# Nanobody substitutions against a Nocardioidaceae cyclic nucleotide-binding domain-containing protein

Target sequence: MRRDRFAPDPETIARLKELSGLNDNDVQKVAELGRLVHLPDSWSLILETTPADAAYYILEGEVSVRRGGEEVATLGPGTFIGEAAIMNHSIRSAAVVTKTEVTALNFTPESGRELVAAVPSIGEAIAEADAERTADNAGE

Starting nanobody, numbered sequentially along the chain: QVQLVETGGGLVQPGGSLRLSCTASGFISSFGRMTWYRQAPGKQRELVAVIYTFSGSTNYTDSVRGRFTISRDNTKNMVYLQMNSLKPEDTAVYYCNVAGLSSWGQGTQVTVSS

Computed backbone of the complex, before any changes:
């Protein structure tokens, strides 16, 4: 598929701006770097204890976060899932499975690094969340 | 289970101030926005304020604009609502939420009366 011939969908741009609060320039960059995906319910986005190879920003729908087979949270639009793929962490701390049909922006480790470079405020939020999670693990 | 805990409510005179706090146990915050809602007796829960963690921008419902300030402490993973110039119509149970979390905390009661 030739992606250079298609601008990001205006509905995706509007939804991303609504959820993220980013300015128009940054929203455009996020939409260009991400791949829009549509996932059925009960789809495994992230498996516990697997290599980090994808991250997702949820635009529509809900996902179940599970640890040890138990649901610990349900997350929906405006959530960035799998940030470990961007932070080069080798081990996932939880599995993530769709509960509904989900629309999301998908990032590879490469496009995730480009995202952080292009929109530093996202990188700061991800690094901050990662530092807190690391501190919590150490206190266990 | 991730749980939201709201604190800081209380009884205050008109014109007074309160600062509400919200924490999430087990919370890993890469969320794109955080919100405060309120619910008065017999009324529907209404949006009060939003902060977008990725941009730092904020927005407010008209009835509180200029009086309330939503903020975030990134080092403590906390969200705050500073409420100034409180009015009797601000009396409600206040709830925080984060984008994508479908569960609610117990809330914190704010009562403004002379």
């Amino acid at each position: 598929m030739r992606r250079d011939r298609f601008a990001p969908d205006p509905e995706t741009i509007a939804r991303l701006k609504e959820l993220s609060g980013l300015n128009d320039n940054d929203v455009q960059k996020v939409a260009e770097l991400g791949r829009l995906v549509h996932l059925p319910d009960s789809w495994s986005l992230i498996l516990e204890t697997t290599p980090a190879d994808a991250a997702y920003y949820i635009l529509e729908g809900e996902v179940s976060v599970r640890r040890g087979g138990e649901e610990v949270a349900t997350l929906g639009p405006g959530t960035f899932i799998g940030e470990a793929a961007i932070m080069n962490h080798s081990i996932r701390s939880a599995a993530v499975v769709t509960k509904t049909e989900v629309t999301a922006l998908n990032f590879t480790p490469e496009s995730g690094r480009e995202l952080v470079a292009a929109v530093p405020s996202i990188g700061e939020a991800i690094a901050e969340a990662d530092a807190e999670r690391t501190a919590d693990n150490a206190g266990e | 289970q991730v749980q939201l805990v709201e604190t800081g409510g209380g009884l205050v005179q008109p014109g007074g101030s309160l600062r509400l706090s919200c924490t999430a146990s087990g919370f890993i915050s890469s969320f794109g926005r955080m919100t405060w809602y309120r619910q008065a007796p017999g009324k529907q829960r209404e949006l009060v304020a939003v902060i977008y963690t990725f941009s730092g921008s904020t927005n407010y419902t008209d009835s509180v604009r200029g009086r309330f300030t939503i903020s975030r402490d990134n080092t403590k993973n906390m969200v705050y609502l500073q409420m100034n110039s409180l009015k009797p119509e601000d009396t409600a149970v206040y709830y925080c939420n984060v984008a994508g979390l479908s569960s609610w905390g117990q809330g914190t009661q704010v009562t403004v009366s002379s």

All structures and binding changes here are computed, not measured, and each outcome reflects how a structure prediction model scores the variant's interface.

## Candidate 1

Tyr52His in CDR2 is paired with Leu101Gln in CDR3. The binder's Tyr52 hydrogen-bonds to the backbone of target Glu18 and lies against Leu19, Ser20 and Gly21, while Leu101 only grazes target Ala73, Thr74 and Leu75.

The pair is expected to reduce affinity relative to the starting design, which remains the running best. The model cannot place this variant reliably. Both substitutions give up nonpolar surface, and either could be responsible.

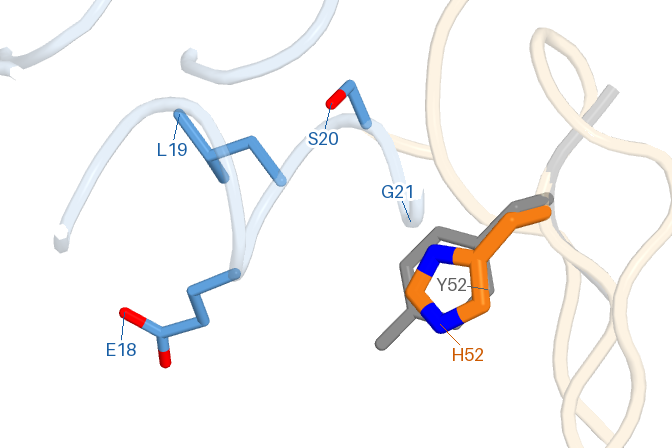
Tyr52His beside target Glu18 to Gly21, with the old side chain gray, the new one orange and target residues blue. Throughout, dashed lines are the polar contacts of just the one model drawn; the text counts only contacts that most of the models share.

## Candidate 2

Tyr52Ile and Leu101Glu alter the same positions, replacing the ring against target Glu18 to Gly21 and the leucine near target Ala73 to Leu75.

By the score, this candidate is inferior and is dropped. Its placement is uncertain, so the shorter, branched side chain at 52 and the new charge at 101 are both possible causes.

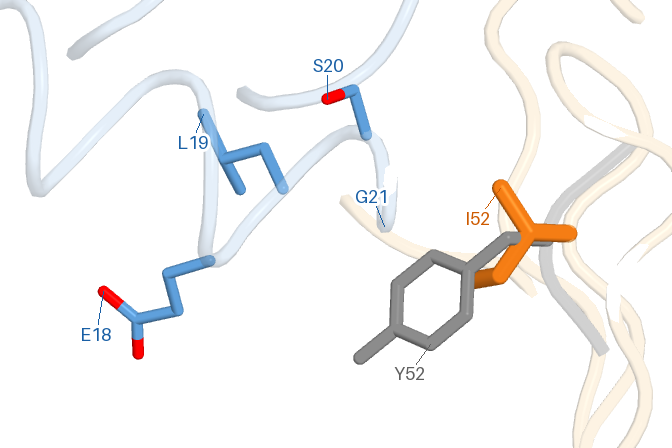
Tyr52Ile with target Glu18, Leu19, Ser20 and Gly21.

## Candidate 3

Tyr52Phe removes the hydroxyl from the ring near target Glu18. Alongside it, Ala99Gly trims a CDR3 residue whose backbone hydrogen-bonds to target Thr79.

Together they are predicted to be harmless but no improvement, so the starting design stays. No dependable pose emerges, though the result suggests that the six-membered ring matters more than its hydroxyl.

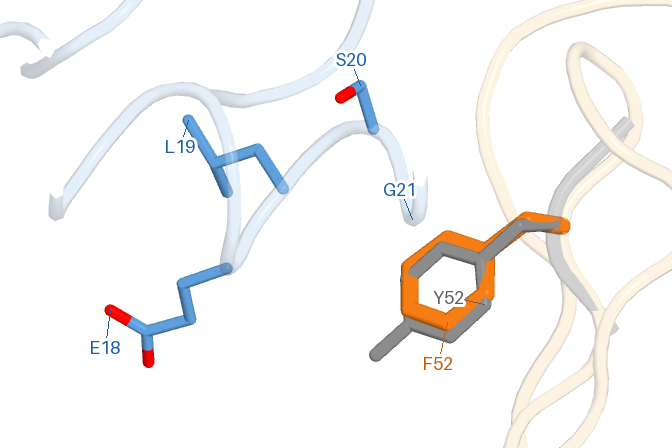
Tyr52Phe next to target Glu18 to Gly21.

## Candidate 4

Phe54Trp enlarges a CDR2 residue that rests against target Tyr57, Ile122 and Ala125 and hydrogen-bonds through its backbone to Ser121.

The substitution is expected to enhance affinity and joins the running best. Trp54 keeps target Tyr57, Ile122 and the Ser121 bond, gives up Ala125, and reaches Leu22 and Phe80. The binder's Ser55 also gains a hydrogen bond to the backbone of target Ser20. The broader indole probably fills this largely hydrophobic pocket more completely.

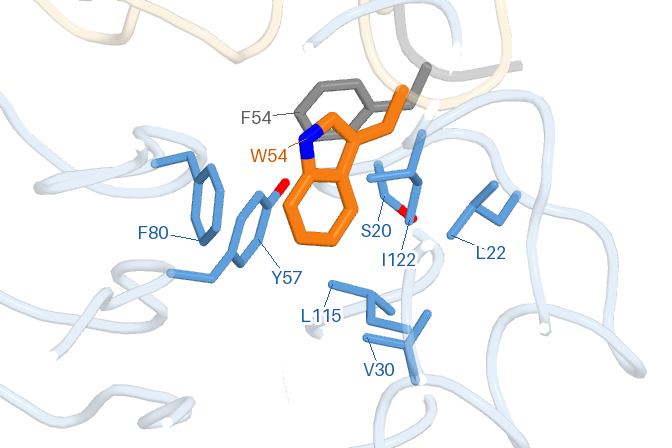
Phe54Trp among target Ser20, Leu22, Val30, Tyr57, Phe80, Leu115 and Ile122.

## Candidate 5

Tyr52Asp puts a short, charged side chain in place of the ring covering target Leu19, Ser20 and Gly21.

This variant is far less likely to bind, by the model, and is discarded. There is no trustworthy pose, but the lone substitution shows that position 52 matters to the prediction. Aspartate probably covers little of this surface and is costly to strip of water, especially near target Glu18.

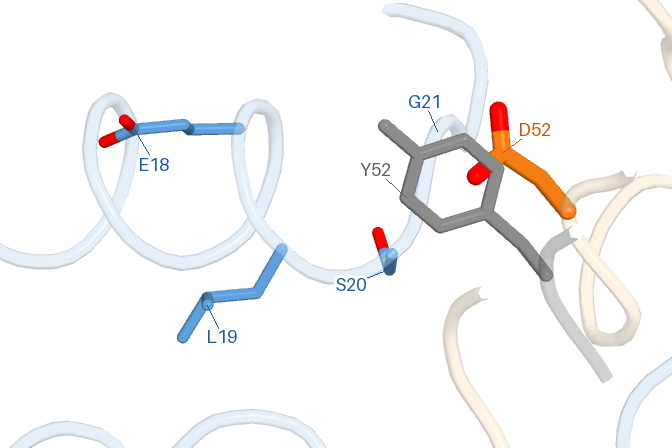
Tyr52Asp with target Glu18, Leu19, Ser20 and Gly21.

## Candidate 6

Arg33Ile in CDR1 comes with Ala99Asn. The binder's Arg33 only brushes target Glu18, Leu19 and Gly78, and the Ala99 backbone bonds to target Thr79.

The combination is predicted to be harmful, leaving the running best unchanged. With the binder's position unresolved, contacts offer no explanation, and neither substitution can be singled out.

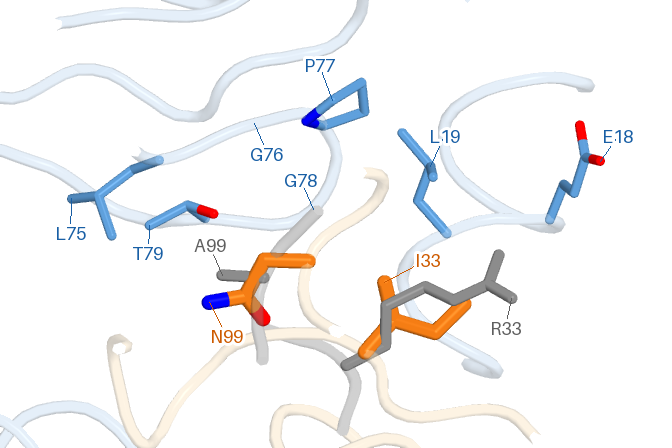
Ala99Asn and Arg33Ile near target Glu18, Leu19 and Leu75 to Thr79.

## Candidate 7

Trp54Thr places a small polar residue where the indole meets target Leu22, Tyr57, Phe80 and Ile122.

Affinity is expected to fall sharply, so Trp54 stays. The model finds no convincing arrangement for the complex. Threonine is presumably too short to reach the pocket walls, leaving their hydrophobic surface uncovered.

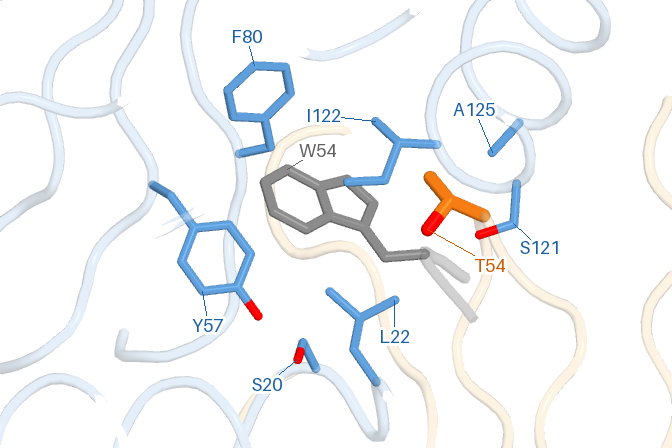
Trp54Thr, laid onto the earlier design's pose, with target Leu22, Tyr57, Phe80, Ile122 and their neighbors.

## Candidate 8

Trp54Ile is combined with Ala99Asn. The old residues supply the packing in the target's Tyr57 and Phe80 pocket and the backbone bond to target Thr79, respectively.

This candidate is inferior by the score and is set aside. Its pose is also uncertain. Hydrophobicity without a large ring may be insufficient at 54, although Asn99 could share the blame.

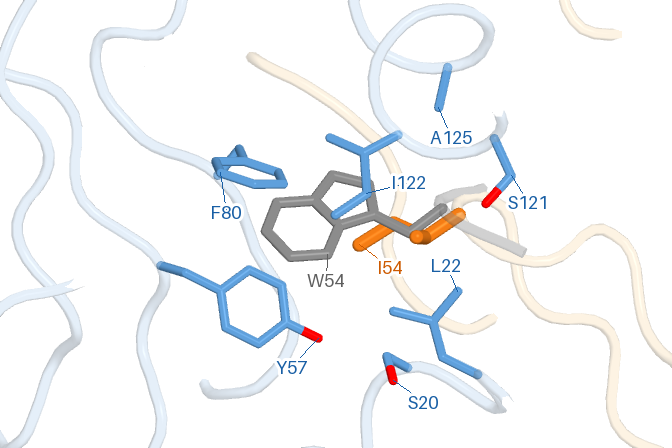
Trp54Ile with target Leu22, Tyr57, Phe80, Ile122 and surrounding residues.

## Candidate 9

Ser55Ala removes a hydroxyl in CDR2. The serine hydrogen-bonds to the backbone of target Ser20 and Gly21 and sits against Gly21 and Leu22.

The model rates this variant much more likely to bind, and it becomes the running best. Ala55 loses the hydrogen bonds but keeps the packing. In CDR3, Leu101 now meets target Thr74, and Ser102 hydrogen-bonds to target Glu62 through both backbone and side chain. The serine's bonds may not have repaid the cost of burying a hydroxyl, whereas a methyl group suits the neighboring target Leu22.

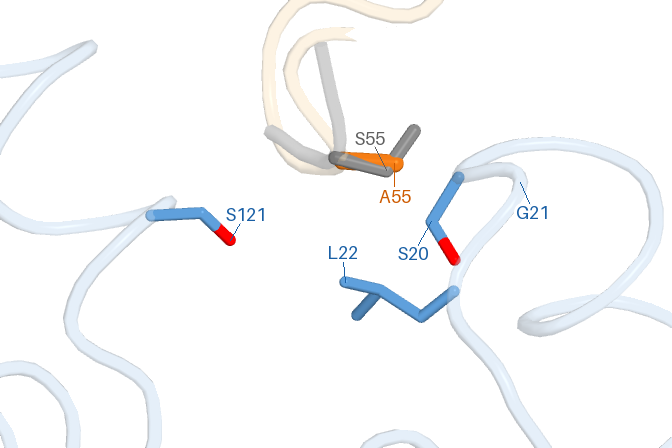
Ser55Ala with target Ser20, Gly21, Leu22 and Ser121.

## Candidate 10

Ser30Leu enlarges a CDR1 residue that makes only glancing contact with target Ala129.

It is predicted to be very harmful and is not kept. Leu30 finds no stable partner. Although the binder's Trp54 gains target Val30, Leu101 loses target Thr74 and Leu75, and Ser102 loses its backbone bond to target Glu62. These distant losses suggest that the bulkier residue disturbs the loop or the binder's seating.

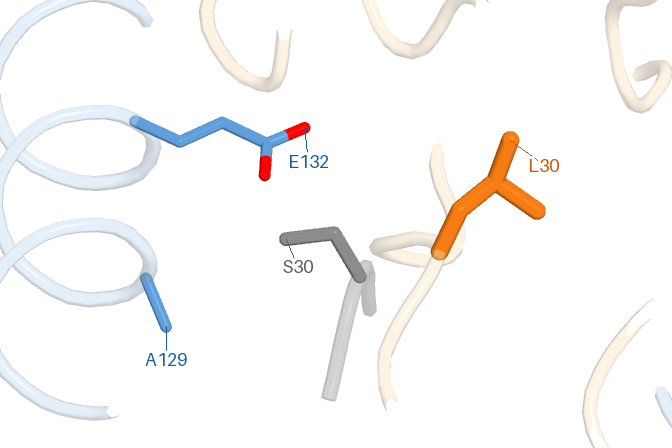
Ser30Leu near target Ala129 and Glu132.

## Candidate 11

Arg33Asn accompanies Ser102Val. In the running best, Arg33 leans on target Leu19, and Ser102 hydrogen-bonds to target Glu62.

The pair is predicted to be helpful, and both substitutions carry forward. The binder shifts its pose. Asn33 hydrogen-bonds to the backbone of target Leu19, while Val102 nestles against target Glu62, Thr74 and Leu75 and forms a backbone-to-backbone bond with Thr74.

The binder's Phe31 gains a similar bond with target Phe80, Gly100 takes over from Ala99 in bonding to target Gly76, and Leu101 loses target Thr74. Valine's preference for extended backbone may suit this target strand, and asparagine may fit the Leu19 backbone well, but their contributions cannot be separated.

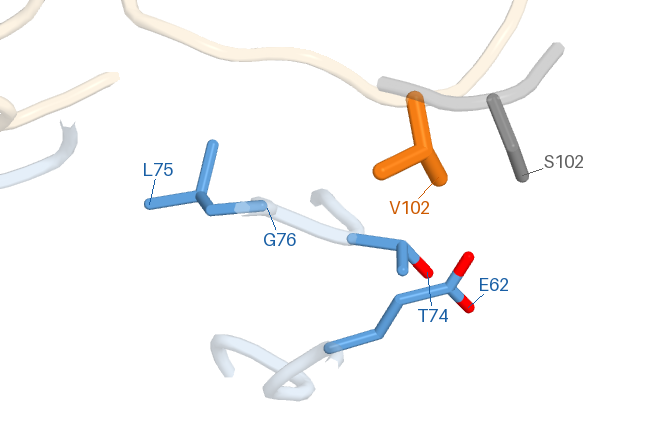
Ser102Val with target Glu62, Thr74, Leu75 and Gly76, the old binder laid onto the new pose.

## Candidate 12

Ser29Asn and Phe31Tyr both lie in CDR1. Ser29 skims target Arg133, while Phe31 bonds backbone to backbone with target Phe80 and packs against Phe80, Ala125 and Ile126.

Affinity is expected to stay about the same, and neither substitution is adopted. Asn29 only grazes target Glu83 and Arg133. Tyr31 adds contact with target Glu83 and Ala129 but lacks the Phe80 backbone bond, so gains and losses may cancel.

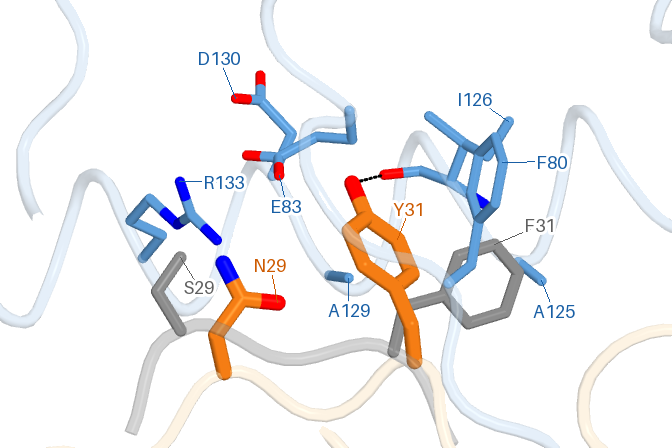
Phe31Tyr and Ser29Asn with target Phe80, Glu83, Ala125, Ile126, Ala129, Asp130 and Arg133.

## Candidate 13

Tyr52Leu is paired with Leu101Phe. The tyrosine spans target Leu19 to Gly21, and the leucine rests on target Leu75.

By the score, the result is markedly inferior, and the running best stands. Leu52 retains only target Gly21. Phe101 adds target Ala73 and the binder's Asn74 meets target Glu128, but Phe31 loses target Ala125 and Val102 loses target Leu75. Reduced coverage at 52 fits the earlier results there, though Phe101 may also contribute.

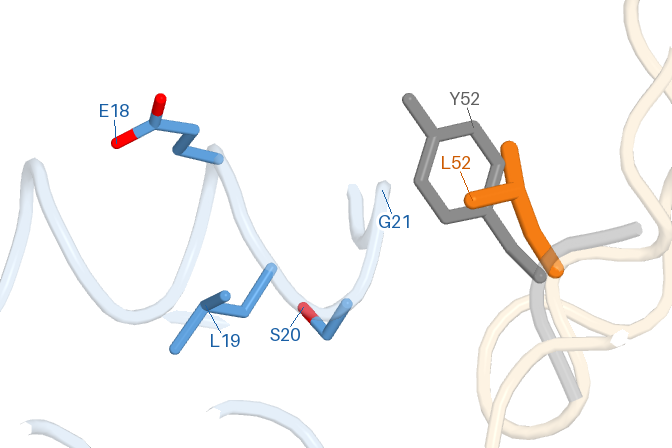
Tyr52Leu beside target Glu18 to Gly21.

## Candidate 14

Phe31Ile replaces the ring lying against target Phe80, Ala125 and Ile126, at a position whose backbone also bonds to Phe80.

This variant is superior by the score and takes over as the running best. Ile31 preserves all those contacts and adds target Glu83 and Ala129, while the binder's Phe27 reaches target Arg133. The compact, branched side chain probably fits better between the target's strand and helix. Tyr31 reached the same residues without the backbone bond, suggesting that the packing and bond are most useful together.

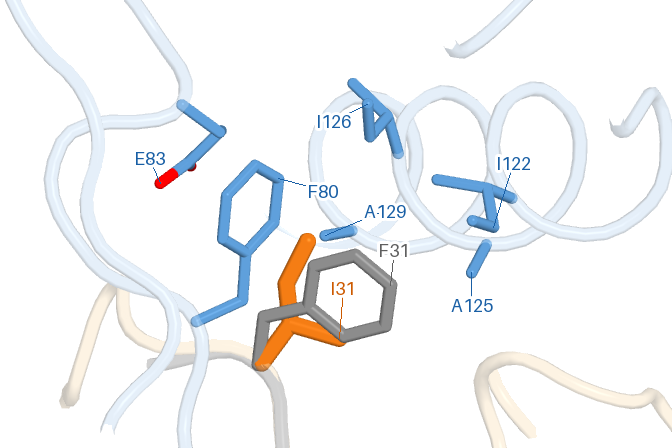
Phe31Ile among target Phe80, Glu83, Ile122, Ala125, Ile126 and Ala129.

## Candidate 15

Ser30Ala removes the hydroxyl from a residue that now lightly touches target Leu75, Thr79, Phe80 and Ile81.

The substitution is predicted to be neutral, so Ser30 stays. Ala30 brushes the same residues plus target Glu83, and the binder's Phe27 picks up target Arg67. Small size seems more important here than the hydroxyl, although leucine was tested before the pose shifted.

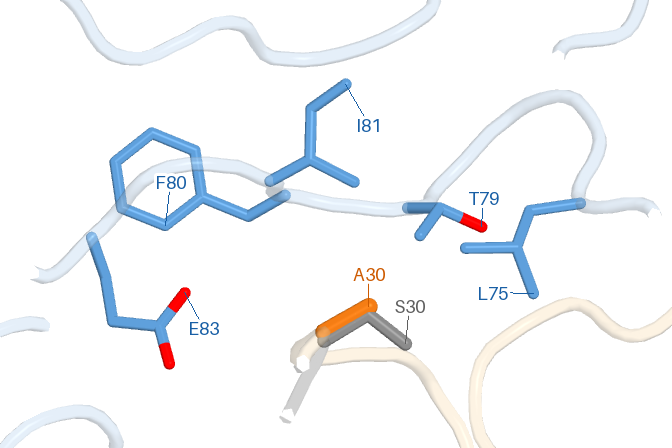
Ser30Ala with target Leu75, Thr79, Phe80, Ile81 and Glu83.

## The overall best design

Candidate 14 is the overall best, carrying Phe31Ile, Arg33Asn, Phe54Trp, Ser55Ala and Ser102Val. The model is confident in its interface and rates it far more likely to bind than the starting design.

Final sequence: QVQLVETGGGLVQPGGSLRLSCTASGFISSIGNMTWYRQAPGKQRELVAVIYTWAGSTNYTDSVRGRFTISRDNTKNMVYLQMNSLKPEDTAVYYCNVAGLVSWGQGTQVTVSS

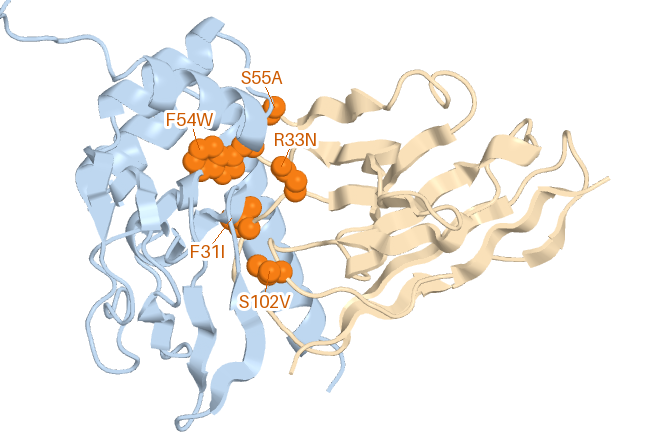
The final complex, with the target pale blue, the binder pale orange and side chains that differ from the start as orange spheres.

## What this target wants from a binder

The predictions favor hydrophobic side chains matched in shape to each site. Binder position 54 prefers a large aromatic, with tryptophan best of those tried in the pocket of target Val30, Tyr57, Phe80 and Ile122. Position 52 appears to need a tyrosine-like ring over target Leu19 to Gly21. Alanine suits 55 beside target Leu22, and isoleucine suits 31 between target Phe80 and the Ala125 to Ala129 helix. Asn33 and Val102 are favored as a pair.

Backbone pairing also carries the modelled interface, linking binder Val2, Ile31, Gly100 and Val102 to target Val72, Phe80, Gly76 and Thr74, respectively. In the framework, Gln1 hydrogen-bonds to target Glu71, and Arg72 and Asn74 engage target Glu128 through a salt bridge and a hydrogen bond, though none of these framework residues was varied.

The predictions argue against aspartate at 52, a small side chain at 54, serine at 55 and leucine's bulk at 30. Aliphatic residues or histidine at 52, replacements for Leu101, and asparagine at 99 also look unpromising, but they appear only in paired substitutions, so their individual effects remain uncertain.